Interviewer: The target is the IPT/TIG domain of mouse Plexin-A4: PRITEIIPVTGPREGGTKVTIRGENLGLEFRDIASHVKVAGVECSPLVDGYIPAEQIVCEMGEAKPSQHAGFVEICVAVCRPEFMARSSQLYYFM

The starting nanobody, numbered sequentially like the target, is: QVQLQESGGGLVQAGSSLRLACAATGSSVSRLPMGWYRQAPGKQRGMVAIINTDGTTIYADSVKGRFTISRDNAKNTVYLQMNSLKPEDTATYYCHAGEIEEDYDGEELYFYWGQGTQVTVSS

A model of the two together, with the target as the first chain:
């Protein structure tokens, strides 16, 4: 799997931002990606209505801890093993 | 490892301008996402402005149109130009740098901070 773009790249620490993750080979169905989507170390809850097989995940950000400032998007497709994981090149920043 | 030193803070009246500087050693500022955060007493440290390695910028809503982040590679320094200062801008301002380290465990993002410079804006 490969992440090509994240939108937006910033959001409030309180969470609630819907983050769109675009890429390639992002699973064949929603359950393949539903167990592990993290943005800057924070859980981002995937939304079935925003999922496009292989191409797109939309998730809703949780609340950031005071020590969390920025980080990569990280996903697992089916299992969390290196060959089935993707990490963004873009950083997401908490306001 | 990168080391950061802020300067340019002070006490000013509302409506004034200040320019903060963050001088870096140990790494080039052009190769790191860098920025400014601020912390007022009793509040969490919050993002003010970020300048990414490709030159794109991100600003907190409360400072858009008033603050400008820039980078001077020759001086290895990042600046924050603060115009139209308001009392609510009063805070300790911290420079930060993100450094991506690649080792046998993969890529890791580390954040480095300066010691902070005080900005106080009186009404």
């Amino acid at each position: 799997p490969r992440i090509t773009e994240i939108i937006p790249v910033t959001g409030p620490r309180e969470g609630g931002t819907k983050v769109t993750i675009r890429g390639e080979n992002l699973g064949l169905e929603f359950r393949d990606i539903a167990s592990h989507v993290k943005v800057a170390g924070v859980e981002c809850s995937p939304l079935v209505d925003g999922y496009i097989p292989a191409e797109q995940i939309v998730c809703e950000m949780g609340e950031a801890k005071p020590s969390q400032h920025a980080g990569f998007v990280e996903i697992c497709v089916a299992v969390c093993r290196p060959e089935f994981m993707a990490r963004s090149s873009q950083l997401y920043y908490f306001m | 490892q990168v080391q950061l030193q802020e300067s340019g803070g002070g006490l000013v009246q509302a409506g004034s301008s200040l320019r903060l500087a963050c001088a870096a050693t140990g790494s080039s500022v052009s190769r790191l996402p860098m920025g400014w955060y601020r912390q007022a007493p009793g509040k969490q440290r919050g993002m003010v402005a970020i300048i990414n390695t490709d030159g794109t910028t991100i600003y907190a809503d409360s400072v858009k149109g008033r603050f400008t982040i820039s980078r001077d590679n020759a001086k290895n320094t990042v600046y924050l130009q603060m115009n139209s200062l308001k009392p609510e801008d009063t805070a300790t301002y911290y420079c930060h740098a993100g450094e991506i380290e690649e080792d046998y465990d993969g890529e890791e993002l580390y954040f480095y901070w300066g010691q902070g410079t005080q900005v106080t804006v009186s009404s």

Designer: Every structure and binding outcome here is a computed prediction, with nothing measured.

Interviewer: Evaluate N52K+E107A against the starting design, our template: better binder, worse or equivalent?

Designer: Worse, by prediction. In the template, CDR2's Asn52 hydrogen-bonds to target Tyr93, and CDR3's Glu107 forms a salt bridge with target Arg87. Lysine adds length and positive charge, while alanine cannot make that bridge. The mutant has no reliable pose, so neither substitution can be singled out.

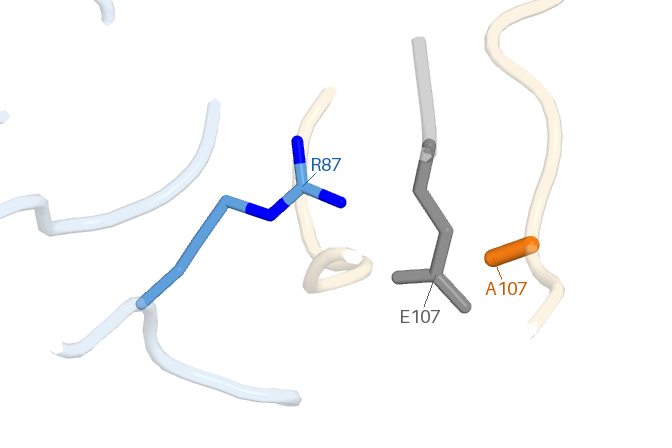
E107A laid onto the earlier pose near Arg87, with the old side chain gray, the new one orange and target residues blue. The close-ups each come from a single predicted structure, whose polar contacts are dashed; only those that persist from model to model count as bonds in the text.

Interviewer: True or false: N52D+L109E+F111S strengthens binding.

Designer: False; predicted binding gets weaker. In CDR3, Leu109 rests on target Leu91, and Phe111 on target His69 and Ala70. Making both polar, with another charge at 52, plausibly spoils that hydrophobic packing, though the mutant's placement is too uncertain to tell.

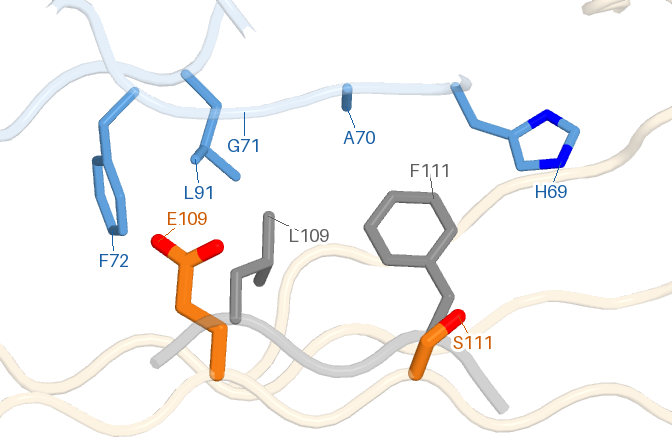
L109E and F111S laid onto the earlier pose, beside target His69, Ala70 and Leu91.

Interviewer: Should E107G+L109V bind worse than the template?

Designer: No, it is predicted to bind far better, and it becomes the template. The pose shifts. Gly107 gives up the Arg87 salt bridge and hydrogen-bonds backbone to backbone with target Phe72. Val109 leaves Leu91, pairs likewise with target Ala70, and lies against Gly71 and Phe72. Binder Tyr104 now makes a backbone hydrogen bond to Arg87. I infer that the smaller residues together let CDR3 settle alongside the target's main chain, much as a beta strand would.

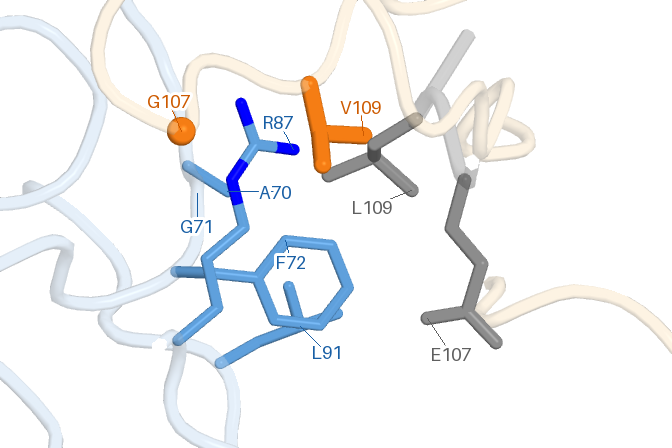
L109V and E107G with target Ala70, Gly71, Phe72, Arg87 and Leu91.

Interviewer: What would you expect I50P+Y104D+G106E to do to binding strength?

Designer: Probably strengthen it, so this is the new template. Glu106 keeps glycine's backbone bond to target Gly41 and adds a salt bridge to target Lys38. Pro50, in CDR2, contacts target Tyr93 as isoleucine did, while Asp104 loses the Arg87 bond. Binder Ile51 gains a backbone bond to Tyr93, and Asn52 trades its Tyr93 bond for one to Leu91's backbone. The charge pair is a plausible contributor, but three substitutions share the credit.

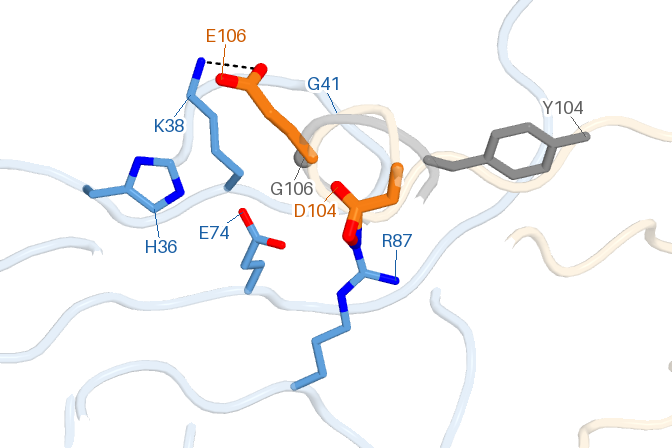
G106E and Y104D with target Lys38, Gly41, Glu74 and Arg87.

Interviewer: Describe the change in predicted affinity from G107N+V109I.

Designer: Predicted affinity falls. Both positions keep their backbone bonds, Asn107 adds a hydrogen bond to target Glu74, and Ile109 extends to target Leu91. But binder Glu106 loses its salt bridge with Lys38. The extra bulk may nudge the loop enough to cost more than the new contacts provide.

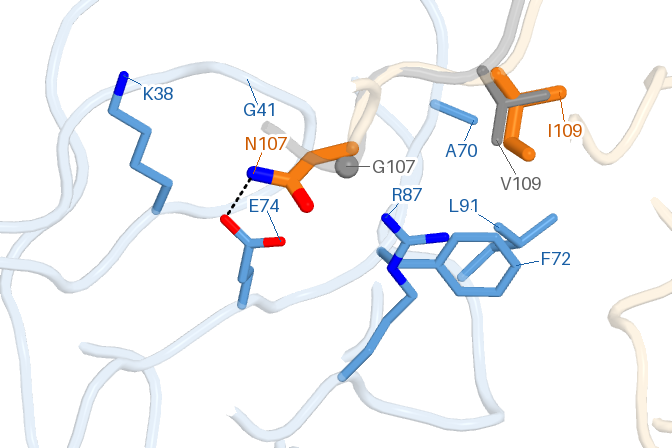
G107N and V109I with target Lys38, Ala70, Phe72, Glu74 and Leu91.

Interviewer: With P50L, does the binder become less sticky?

Designer: Yes, much less sticky in the prediction. Leucine still touches target Tyr93, but binder Ile51 loses its backbone bond to that tyrosine and Asn52 no longer rests against it. Gains elsewhere do not compensate. Proline's compact ring probably suits the way CDR2 fits around Tyr93.

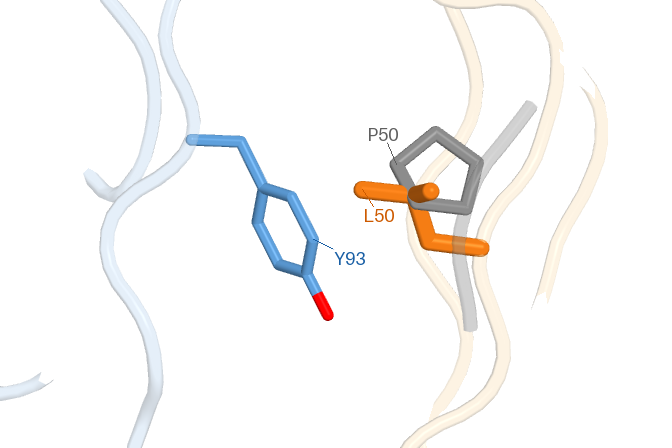
P50L beside target Tyr93.

Interviewer: Evaluate P33D+V109T: better, worse or equivalent?

Designer: A far worse binder, as modelled. CDR1's Pro33 sits against target Leu91, and Val109 against target Gly71 and Phe72. Aspartate would bring a charge to one nonpolar patch, and threonine a hydroxyl to the other. That mismatch is only an inference, since no dependable pose emerges.

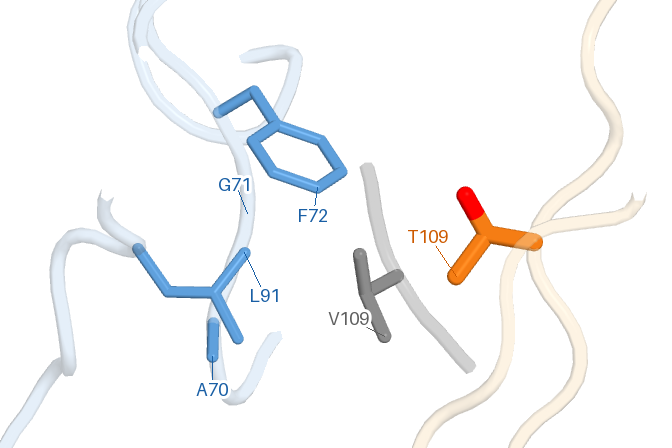
V109T laid onto the earlier pose, near target Ala70, Gly71, Phe72 and Leu91.

Interviewer: True or false: N52Y strengthens binding.

Designer: False; predicted binding gets much weaker. Tyrosine keeps asparagine's contacts with target Gln90, Leu91 and Tyr93, including the bond to Leu91's backbone. Its neighbours suffer, though: binder Ile51 loses its Tyr93 bond, and Thr53 loses its hold on target Ser89 and Leu91. The large ring seems to crowd CDR2 out of position.

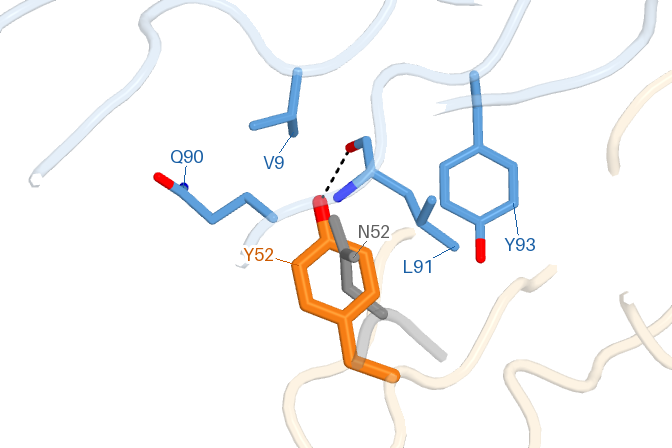
N52Y with target Gln90, Leu91 and Tyr93.

Interviewer: Should I51E+I58Y bind worse than the template?

Designer: Yes, far worse by prediction. Glu51 keeps the backbone bond to target Tyr93. Tyr58 stays on target Val9 but exchanges Tyr93 for Thr10. Binder Asn52 also comes off Tyr93, and Asp54 loses its bond to target Gln90. Looser packing around Tyr93 may be responsible, though a charge replacing hydrophobic Ile51 could also unsettle the loop.

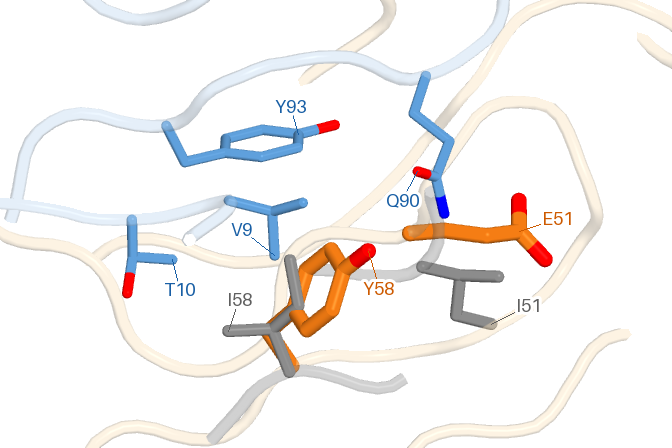
I58Y and I51E with target Val9, Thr10, Gln90 and Tyr93.

Interviewer: What would you expect from E106G+G107E?

Designer: Probably much weaker binding. The glutamate moves one place along and bridges to target Arg87, as in the starting design. That costs the Lys38 salt bridge and the backbone bonds from binder positions 106, 107 and 109 to target Gly41, Phe72 and Ala70. The net charge is unchanged, so where it sits, and the backbone pairing that goes with it, appear to matter more.

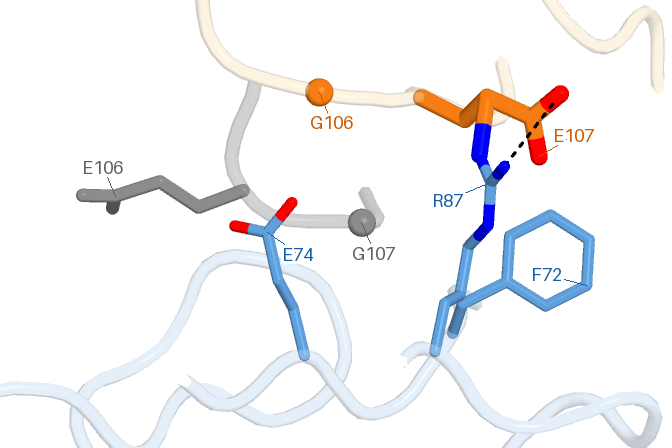
G107E and E106G near target Phe72, Glu74 and Arg87, with the old binder laid onto the new pose.

Interviewer: Describe the change in predicted affinity from P50R.

Designer: Predicted affinity falls steeply, and the model cannot place the binder with confidence. A long, charged arginine presumably cannot fit where proline nestles against target Tyr93. Together with the leucine result, this suggests position 50 has little spare room.

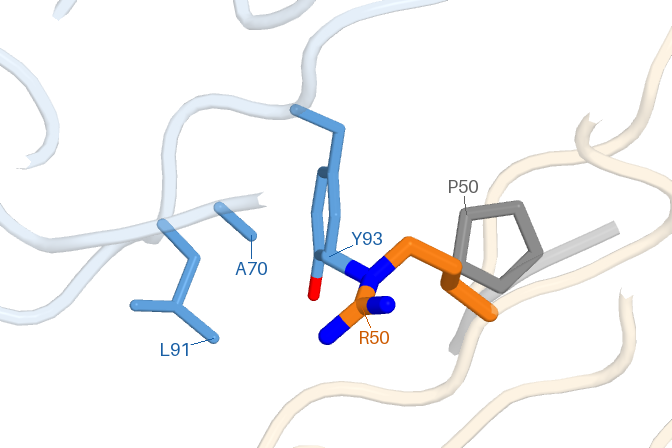
P50R with target Ala70, Leu91 and Tyr93.

Interviewer: With T53N, does the binder become less sticky?

Designer: Yes, it is predicted to be less sticky. Like threonine, asparagine at this CDR2 position hydrogen-bonds to the backbone of target Ser89 and touches Leu91. The contacts do not explain the drop.

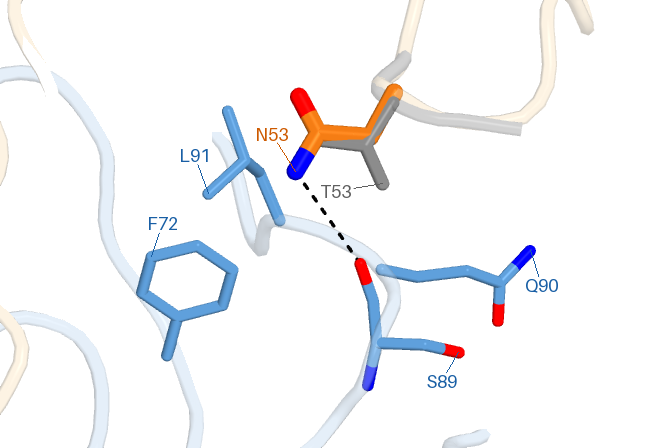
T53N with target Ser89, Gln90 and Leu91.

Interviewer: Evaluate N52G+D54H+D105F: better, worse or equivalent?

Designer: About equivalent in the prediction, so the template stays. Gly52 and His54 give up most contact with target Gln90, Leu91 and Tyr93, and binder Ile51 and Thr53 lose their hydrogen bonds. In CDR3, where Asp105 only grazed target Gly41, Phe105 leans on target Met85 and makes a backbone bond to His36. Gains there may offset the losses, and evidently those CDR2 bonds are not indispensable.

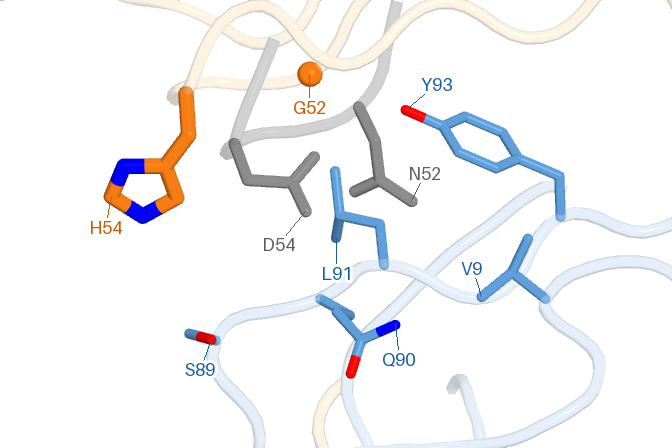
N52G and D54H with target Ser89, Gln90, Leu91 and Tyr93.

Interviewer: True or false: I100T strengthens binding.

Designer: True, predicted binding improves, and this becomes the template. Threonine, in CDR3, contacts target Phe72 as isoleucine did, and binder Phe111 now reaches target Tyr93. The smaller side chain may let the loop settle more closely. However, P50L gains that same Phe111 contact and fares badly, so the contact alone is an incomplete explanation.

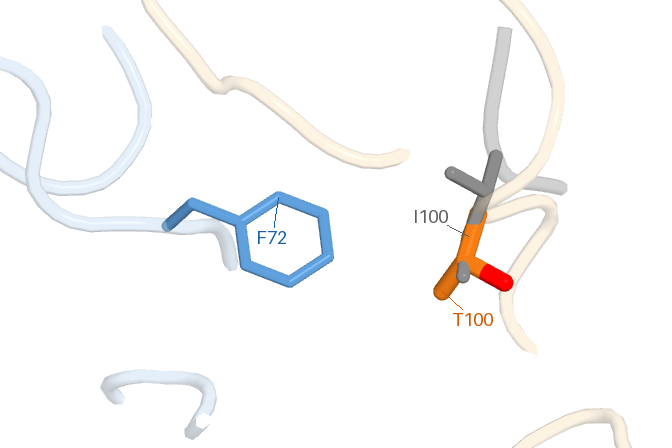
I100T beside target Phe72.

Interviewer: Should I51L+E106Q bind worse than the template?

Designer: Yes, worse according to the model. Leu51 keeps the backbone bond to target Tyr93. Gln106 keeps the one to target Gly41, but offers Lys38 a neutral hydrogen bond in place of a salt bridge. Binder Glu108 also slips off target Gln68, and Phe111 off Tyr93. Losing the charge is a reasonable suspect, though leucine may contribute.

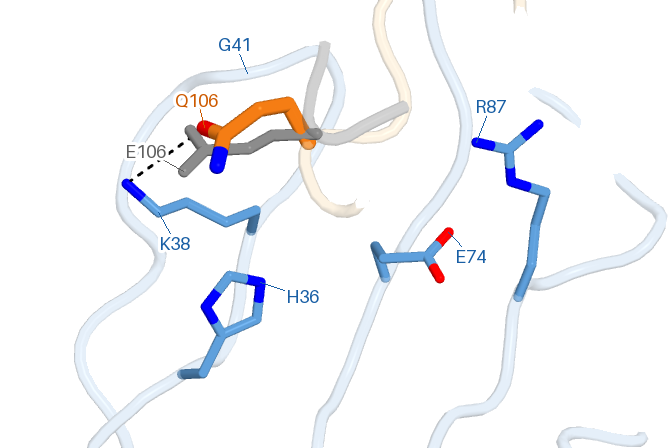
E106Q with target His36, Lys38 and Gly41.

Interviewer: What would you expect G107R to do to binding?

Designer: Probably weaken it greatly. Arginine retains the backbone bond to target Phe72 and gains a salt bridge with target Glu74. Next door, however, binder Glu106 loses both its Lys38 bridge and its Gly41 bond. As with the asparagine mutant, a side chain at 107 reaching Glu74 seems to displace a more valuable neighbour.

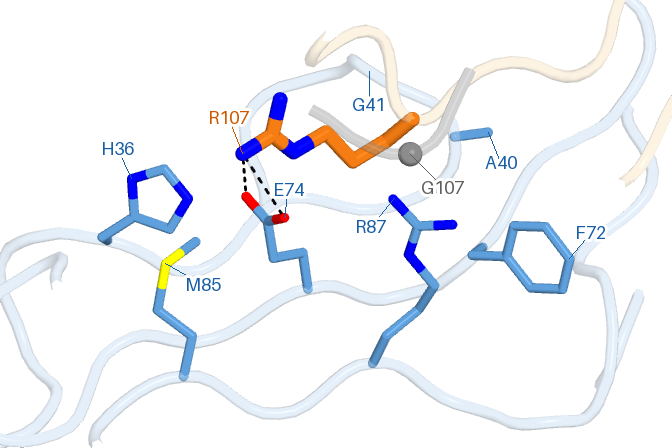
G107R with target Gly41, Phe72, Glu74 and Arg87.

Interviewer: Describe the change in predicted affinity from I58V+E106P+E108I.

Designer: Predicted affinity falls sharply. The shorter Val58 hardly reaches target Val9 and Tyr93. Pro106, with neither a charge nor a backbone NH, loses the Lys38 bridge and the Gly41 bond. Ile108 drops the hydrogen bond to target Gln68 and touches Gly41 instead. Any of these losses could contribute.

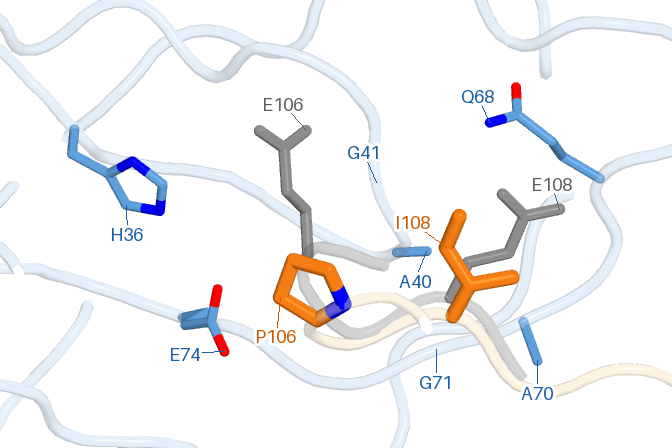
E106P and E108I with target His36, Gly41, Gln68 and Glu74.

Interviewer: Which design comes out best overall?

Designer: The one carrying I50P+I100T+Y104D+G106E+E107G+L109V. It has a confidently modelled interface and is predicted to bind far better than the start: QVQLQESGGGLVQAGSSLRLACAATGSSVSRLPMGWYRQAPGKQRGMVAPINTDGTTIYADSVKGRFTISRDNAKNTVYLQMNSLKPEDTATYYCHAGETEEDDDEGEVYFYWGQGTQVTVSS

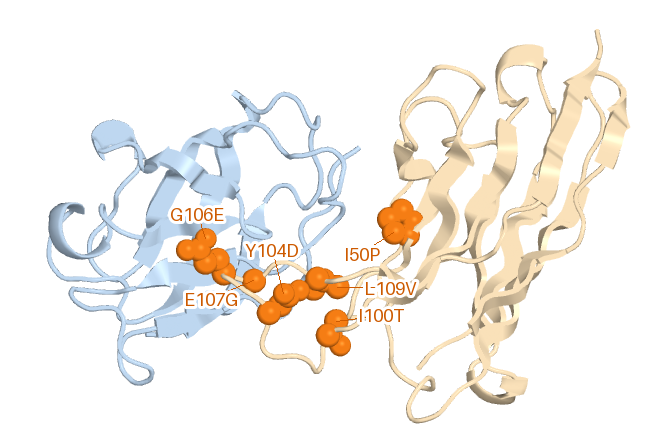
The final complex, target pale blue and binder pale orange, with side chains that differ from the start as orange spheres.

Interviewer: What does this target want from a binder?

Designer: The predictions favor a CDR3 whose backbone pairs with target Gly41, Phe72 and Ala70 through binder positions 106, 107 and 109. That arrangement does best with glutamate at 106 facing Lys38, glycine at 107 and a compact hydrophobic valine at 109. Threonine is preferred to isoleucine at 100, beside Phe72. Binder Glu108 bonds to target Gln68 and Phe111 covers His69, Ala70 and Tyr93, though neither is varied alone.

Around target Leu91 and Tyr93, the predictions favor close packing from binder Pro33, Pro50 and Ile58, with a modest side chain at 52 and threonine at 53. They disfavor bulk at 50 and 52 and, more tentatively, polar replacements on the nonpolar patches. They also disfavor reaching from 107 for target Glu74 or Arg87, since those added contacts come at the expense of the loop's other bonds.